# Lecture Notes: Antibody Substitutions Against a Pentatricopeptide Repeat Protein

The target is the chloroplastic pentatricopeptide repeat-containing protein from *Sesamum radiatum*.

Target sequence: MISAYSKYGSVESAKELYDQMAEKDLLLYNAMIACFAQNNRAKEALQLFDEMLKPNANVQPDKMTLASAISACSQLGDSKYGTWIETYMRELGIGMDDHLATSFIDLYAKCGNIDKAHELFKSLQKGI

Starting antibody, heavy and light chains, each numbered sequentially from 1: VH: EVQLVESGGGLIQPGGSLRLSCAASGLNINKGGMSWVRQAPGKGLEWVSVIRGGGSTLYADSVKGRFTISRDNSKNTLYLQMNSLRAEDTAVYYCARFGARDYSWGQGTLVTVSS VL: DIQMTQSPSSLSASVGDRVTITCQASQDVSYLLNWYQQKPGKAPKLLIYDADSLETGVPSRFSGSGSGTDFTFTISSLQPEDIATYYCQQIYGTPYTFGQGTRLEIK

The two are predicted to dock like this:
Amino acid sequence: MISAYSKYGSVESAKELYDQMAEKDLLLYNAMIACFAQNNRAKEALQLFDEMLKPNANVQPDKMTLASAISACSQLGDSKYGTWIETYMRELGIGMDDHLATSFIDLYAKCGNIDKAHELFKSLQKGI
Amino acid sequence: EVQLVESGGGLIQPGGSLRLSCAASGLNINKGGMSWVRQAPGKGLEWVSVIRGGGSTLYADSVKGRFTISRDNSKNTLYLQMNSLRAEDTAVYYCARFGARDYSWGQGTLVTVSS
Amino acid sequence: DIQMTQSPSSLSASVGDRVTITCQASQDVSYLLNWYQQKPGKAPKLLIYDADSLETGVPSRFSGSGSGTDFTFTISSLQPEDIATYYCQQIYGTPYTFGQGTRLEIK
């Protein structure tokens, strides 16, 4: 429902549906973060991601969460937060698949870190 | 409110063993890396061991083979099993979170290894 | 392991002085460096994370800068309560190593 609103309606309608949910599970967080990231609301996407990271939050980010958060970092040119997300991914034991690697390549290239982007591009052939 | 409470320290003879515990509240110990850091009297901070959110572990060379980090997610508790203790292991041992952008520390528990 | 080298090892300064502590990493750690304050008998307290981000509730006289291998921690106007030992820590990769510390005293 939220992803449908982000494609065909307003982010505000998606936000209203999200706010009506009594409990926020991983699926809801992922849908809303993606909605914000896809609709040029990168700061709000990262604010919601920050909420998931709070010490007592009951949810754990997954690959979908990280992909959306990296997209938001890329839109803002926030290589610091993006670099931290890469280390956090390793802390969780989340592997760098082709989708995540492509997202990081975009971030690093947009932020002027061409060497890191090139390094990740070469690693795509090896399926890290 | 995040709290990390260490226990299990004390006075032990060289060659002895101790098990340290760190009870966590206000944070989930499997959301990010949990570390043990120690500080000998009058000395700096020395990282000892980590258990990552994914479960992998790593040890400082000075303790490898003697210390074992573990956790019990159902009790939200981190452990450090310390075997074959030496005088140079004398320190305050801190439990700390360095993952998930939560950099919380416990108050420490003193381990003294002396004859 | 990533070696962290702090300078100076100790420092005396007067109230109101600008204090600068540096930290050098043996390899590129990007922005992933924290600064801690530790008072005697207490656990370390986070002041600065990710090189330059101020932790909630930390006075604005504390700041950090740098990236890569060279990092700087600054107290813009030293206060009596800032007597402590200061540590840098890289959080780029395990082991999350610390600098050896800088003991700060008031003249």

Every structure and every binding outcome described here was computed, not measured at the bench.

## Trial 1: light-chain S to G at position 30

The substitution of S to G at light-chain position 30, in CDR-L1, was computed to be unfavorable. S30 had made only a slight contact with the target's T83, and G30 made no lasting one. Heavy-chain L27 also lost its contact with the target's P55. A plausible reason is that glycine has no side chain with which to reach T83. The starting design remained the template.

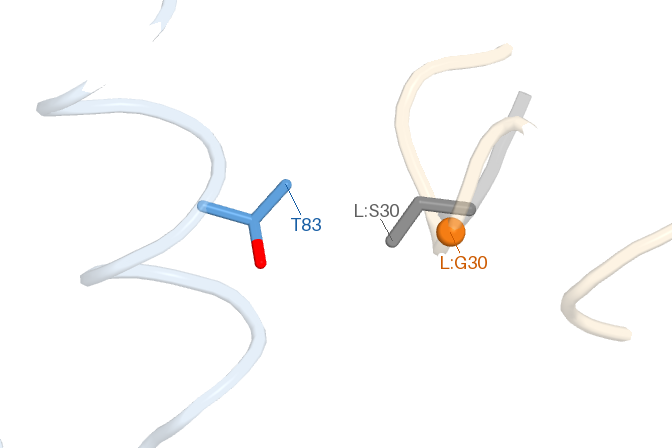
Light-chain S30G near target residue T83, with the old side chain in gray, the new one in orange and the target's residues in blue. The close-ups each come from a single predicted structure, whose polar contacts are dashed; the text follows the consensus of the predictions, so the two can differ.

## Trial 2: heavy-chain R to K at position 101

Heavy-chain position 101, in CDR-H3, was changed from R to K, and the result was computed to be neutral. R101 had lain against the target's Y81 and W84, and K101 did the same. The likely reason is that both side chains are long and positively charged, so one can stand in for the other. Heavy-chain L27 again lost P55, here without a predicted penalty. The template did not change.

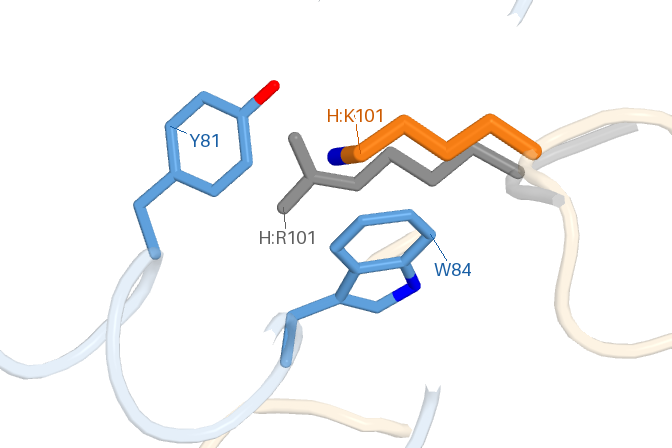
Heavy-chain R101K beside target residues Y81 and W84.

## Trial 3: heavy-chain G to V at 26, R to E at 101 and Y to I at 103; light-chain Y to V at 31

Together, these four substitutions were computed to be strongly unfavorable. In the template, the backbone of heavy-chain G26 hydrogen-bonded to the backbone of the target's N56, R101 lay against Y81 and W84, and Y103 grazed W84. Light-chain Y31 rested on the target's K80. The variant's placement was too uncertain for new contacts to be read. Reversing the charge at position 101 may have contributed, but the trial cannot separate the four changes. The template was kept.

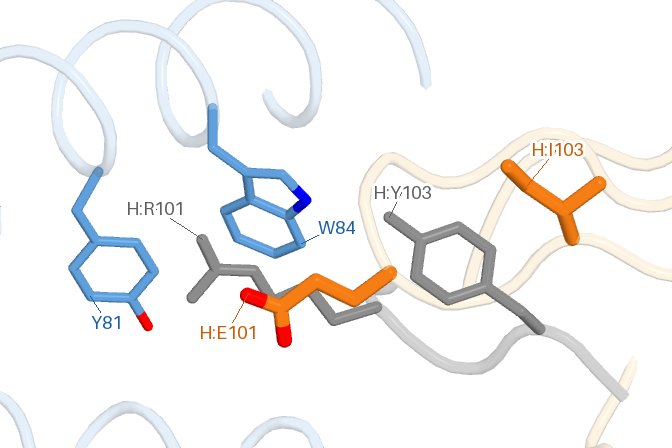
Heavy-chain R101E and Y103I near target residues Y81 and W84.

## Trial 4: heavy-chain A to I at position 100; light-chain L to F at position 32

This pair was computed to be strongly unfavorable. Heavy-chain A100, in CDR-H3, had touched the target's Y88, while light-chain L32, in CDR-L1, had sat against T83 and W84. The model gave no dependable placement for the variant. Both new side chains are larger, so crowding is a reasonable suspicion, though the two effects cannot be told apart. Neither substitution was carried forward.

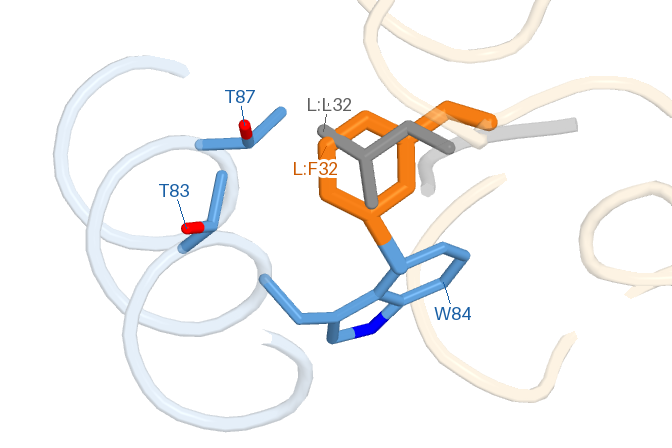
Light-chain L32F near target residues T83, W84 and T87.

## Trial 5: heavy-chain D to S at position 102; light-chain Y to L at position 31

Again the pair was computed to be strongly unfavorable. Heavy-chain D102 had contacted the target's P55, and light-chain Y31 had rested on K80. No reliable new interface was predicted. Leucine lacks the aromatic ring that tyrosine offered to the positively charged K80, which may have mattered, but the loss of D102 is an equally open explanation. The template stayed as it was.

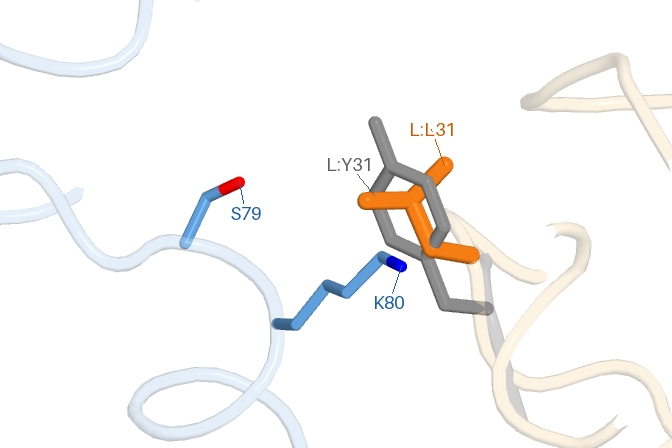
Light-chain Y31L near target residues S79 and K80.

## Trial 6: heavy-chain A to T at position 100

On its own, T at heavy-chain position 100 was computed to be favorable, and it entered the template. T100 kept A100's contact with the target's Y88. Elsewhere, heavy-chain R52 gained contact with R90, and the backbone of G99 gained a hydrogen bond to W84. The backbone of G33 now bonded to the backbone of E91 rather than to its side chain. Contacts from heavy-chain V2 and L27 to P55 disappeared. Threonine is only modestly larger than alanine, so it probably fitted without crowding; the contacts do not fully account for the gain.

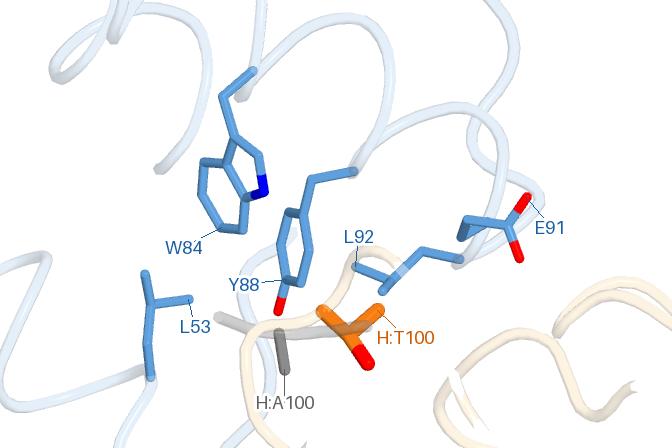
Heavy-chain A100T near target residues L53, W84, Y88, E91 and L92.

## Trial 7: light-chain Y to W at position 96

Against the template now carrying T100, this CDR-L3 substitution was computed to be unfavorable. Y96 had hydrogen-bonded to the target's E91; W96 touched E91 but did not keep that bond. Heavy-chain contacts moved too: some were gained at P55 and A57, while others were lost at E91, R90 and L92. The likely reason is that tryptophan lacks the hydroxyl group with which tyrosine can bond to a charged partner. Y96 was retained.

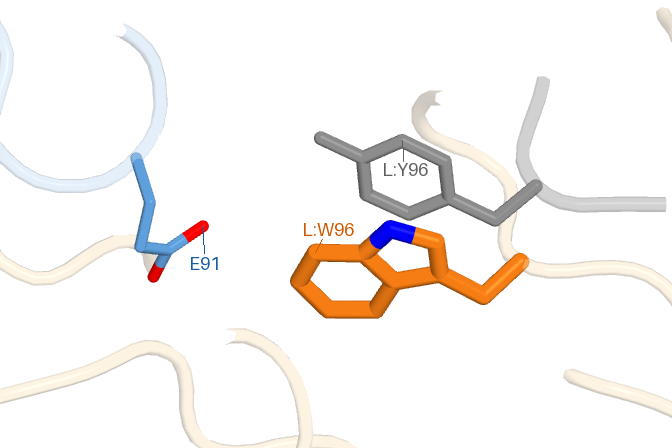
Light-chain Y96W near target residue E91.

## Trial 8: heavy-chain G to S at 99; light-chain D to E at 50, I to L at 91 and Y to E at 92

The combination was computed to be unfavorable. Replacing heavy-chain G99 cost its backbone hydrogen bond to the target's W84, leaving S99 with slight contacts to Y88 and E91. Light-chain E50 kept the backbone bond to K80 that D50 had made, and its longer side chain also reached K80 and W84. L91 touched T87 lightly but no longer R90, and E92 preserved the backbone bond to R90. These mixed gains and losses do not show which substitution did the harm. None was adopted.

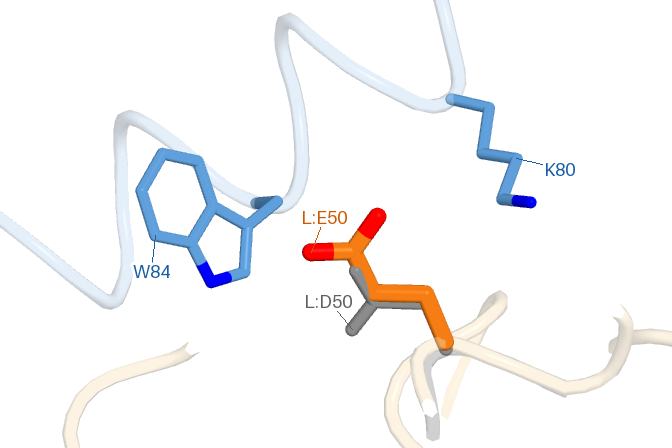
Light-chain D50E near target residues K80 and W84.

## Trial 9: heavy-chain R to N at position 52 and G to D at position 99

These two substitutions were computed to be strongly unfavorable. Heavy-chain R52, in CDR-H2, had formed a salt bridge with the target's E91 and also lain against R90. The backbone of G99 had hydrogen-bonded to W84. The variant had no trustworthy placement. Asparagine is uncharged and cannot replace a salt bridge, which is a likely part of the problem, although G99D could also be responsible. The template held.

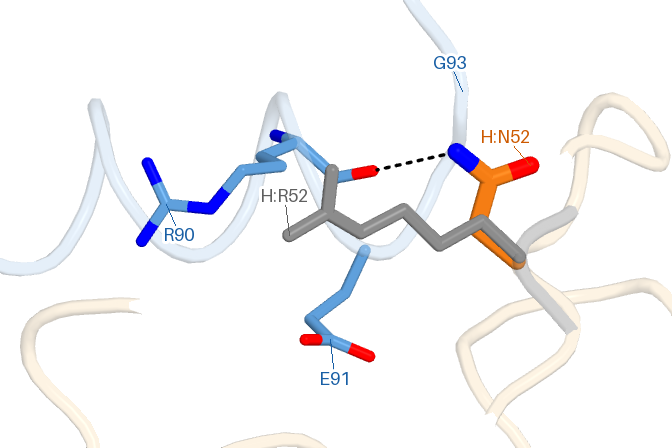
Heavy-chain R52N near target residues R90, E91 and G93.

## Trial 10: heavy-chain G to F at position 54

This single CDR-H2 substitution was computed to be strongly unfavorable. F54 kept the backbone-to-backbone hydrogen bond that G54 had made with the target's L92, and its ring added contacts with Q60, L92 and I94. Yet the whole antibody shifted, and heavy-chain K31, R52 and G99 lost contacts with Q60, R90 and W84 respectively. The bulky ring probably forced that movement. G54 stayed in the template.

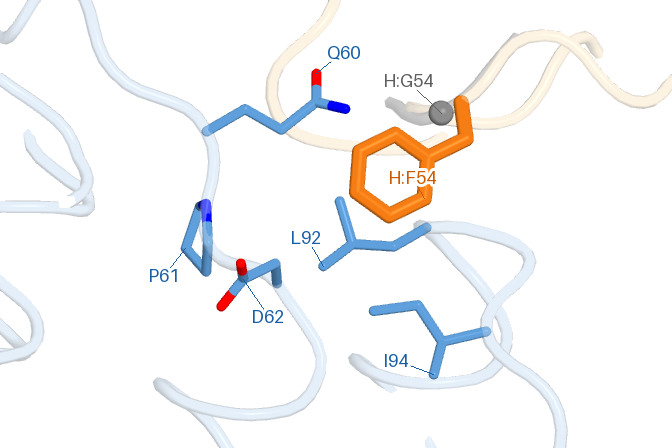
Heavy-chain G54F near target residues Q60, P61, D62, L92 and I94, with the old binder laid onto the new pose.

## Trial 11: light-chain L to Y at position 32

Tyrosine at light-chain position 32 was computed to be strongly unfavorable. L32 had sat against the target's T83 and T87; Y32 had no placement firm enough to interpret. An aromatic ring may simply be too bulky here, an idea that also suits the earlier pair containing F32. L32 was kept.

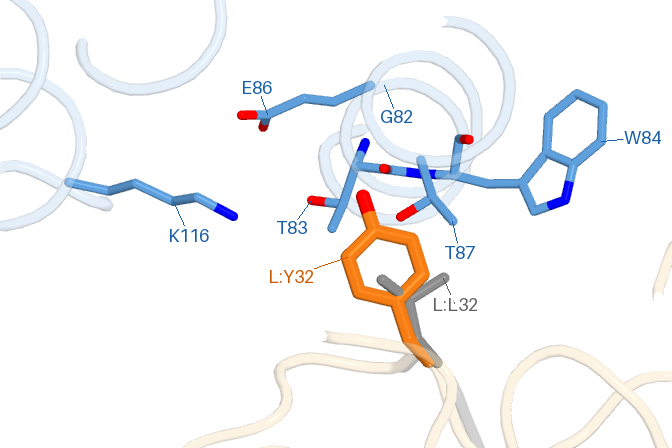
Light-chain L32Y near target residues G82, T83, W84, E86, T87 and K116, with the variant laid onto the earlier design's pose.

## Trial 12: heavy-chain G to T at position 33; light-chain L to V at position 32

The two together were computed to be strongly unfavorable. Heavy-chain G33, in CDR-H1, had joined its backbone to that of the target's E91, and light-chain L32 had again touched T83 and T87. The new interface could not be read. T33 adds a side chain beside a close backbone contact, so crowding is possible, but the shorter V32 may also have contributed. The template was unchanged.

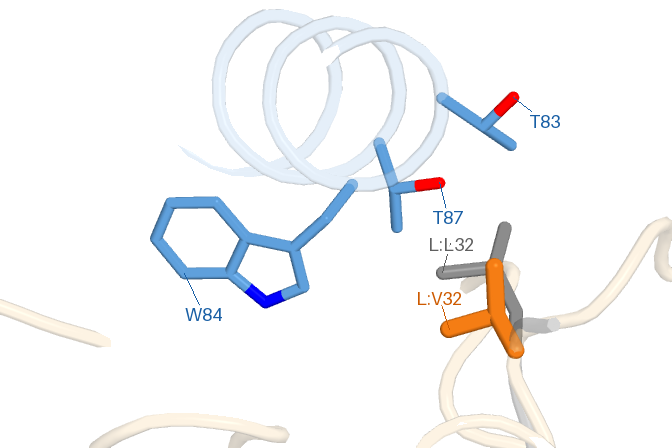
Light-chain L32V near target residues T83, W84 and T87.

## Trial 13: heavy-chain K to R at position 31; light-chain S to D at position 53

This pair was computed to be favorable, and both substitutions joined T100 in the template. Heavy-chain R31 kept K31's contact with the target's Q60. In CDR-L2, light-chain S53 had hydrogen-bonded to K80, and D53 formed a salt bridge with it. That pairing of opposite charges is a plausible source of the gain, but the pair was never split. The backbone bond from heavy-chain G99 to W84 was lost.

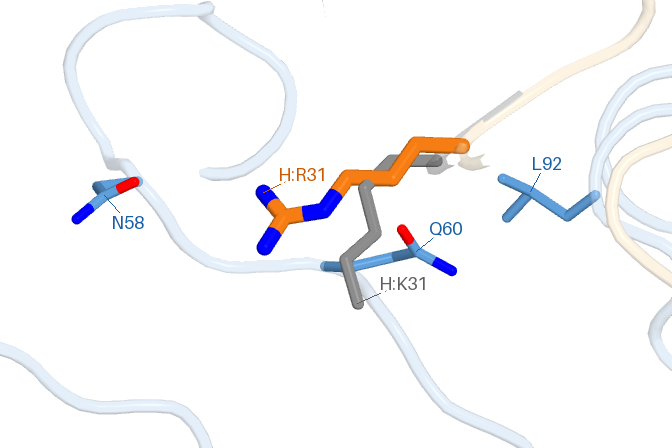
Heavy-chain K31R near target residues N58, Q60 and L92.

## Trial 14: heavy-chain S to N at position 56

The outcome of this CDR-H2 substitution was computed to be neutral. Neither S56 nor N56 held a steady contact with the target, which probably explains why the exchange made so little difference. It was not carried forward.

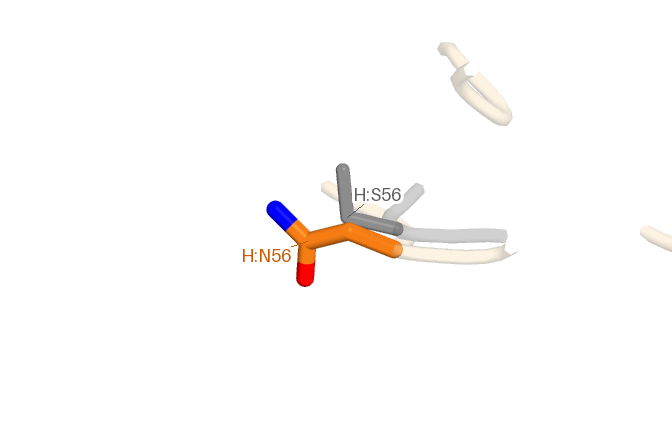
Heavy-chain S56N, with no target residue close enough to be drawn.

## Trial 15: heavy-chain S to N at 56 and L to H at 58; light-chain L to R at 32 and Y to D at 92

As a group, these substitutions were computed to be favorable, and all four were adopted. Heavy-chain positions 56 and 58 made no steady target contact before or after. Light-chain R32 kept L32's contact with the target's T83 but not the one with W84. It added hydrogen bonds to T83's backbone and to T87, and a salt bridge with E86, despite lying near the like-charged R90 and K116. D92 kept the backbone bond to R90 but lost Y92's bond to K116. The new charge pairing with E86 is a reasonable explanation, though the group was not separated. Heavy-chain G99 also regained its bond to W84.

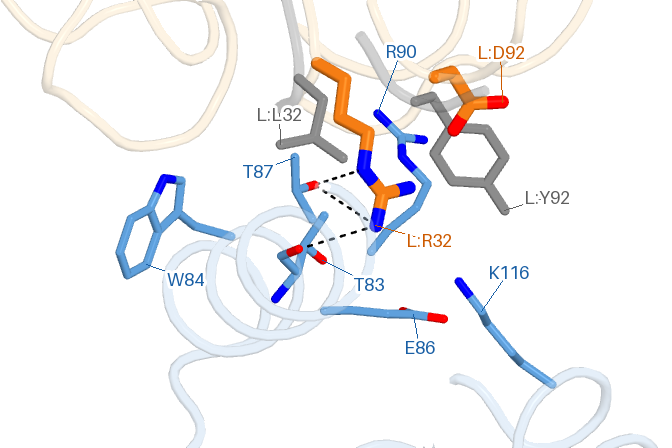
Light-chain L32R and Y92D near target residues T83, W84, E86, T87, R90 and K116.

## The overall best design

The best design is the one from trial 15. It carries heavy-chain K31R, S56N, L58H and A100T, with light-chain L32R, S53D and Y92D. Relative to the starting antibody, it was computed to be strongly favorable.

Final antibody, heavy and light chains: VH: EVQLVESGGGLIQPGGSLRLSCAASGLNINRGGMSWVRQAPGKGLEWVSVIRGGGNTHYADSVKGRFTISRDNSKNTLYLQMNSLRAEDTAVYYCARFGTRDYSWGQGTLVTVSS VL: DIQMTQSPSSLSASVGDRVTITCQASQDVSYRLNWYQQKPGKAPKLLIYDADDLETGVPSRFSGSGSGTDFTFTISSLQPEDIATYYCQQIDGTPYTFGQGTRLEIK

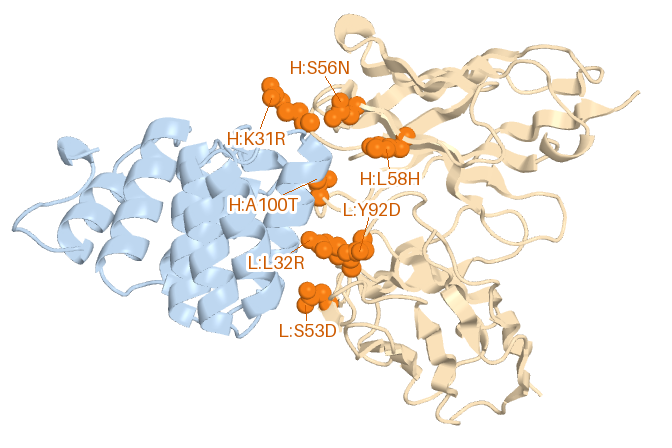
The whole final complex, with the target in pale blue, the binder in pale orange and the side chains that differ from the start as orange spheres.

## What this target wants from a binder

The predictions favor matching charge along the target's helical stretch from S79 to L92. Near K80, they favor acidic light-chain residues: D52 held a salt bridge from the start and was never varied, while D53 arrived with a favorable pair. Light-chain R32 can pair with E86, but its benefit was seen only within a group. At the same position, Y alone was strongly unfavorable, and F and V failed in company, so aromatic residues look risky there.

Around E91, the predictions favor keeping heavy-chain R52 for its charge and light-chain Y96 for its hydrogen bond. Heavy-chain G54 should stay small, since F54 displaced the antibody. Keeping G33 and G99 is also prudent, though their replacements were tested only alongside other changes.

Beside Y88, T is favored at heavy-chain position 100, while the larger I is doubtful. Against Y81 and W84, position 101 accepts R or K; E appeared only in a failing group. Light-chain Y31 is best left aromatic over K80, with the same caution, because V and L were never tried there alone. Heavy-chain position 56, away from the target, offers freedom but little predicted gain by itself.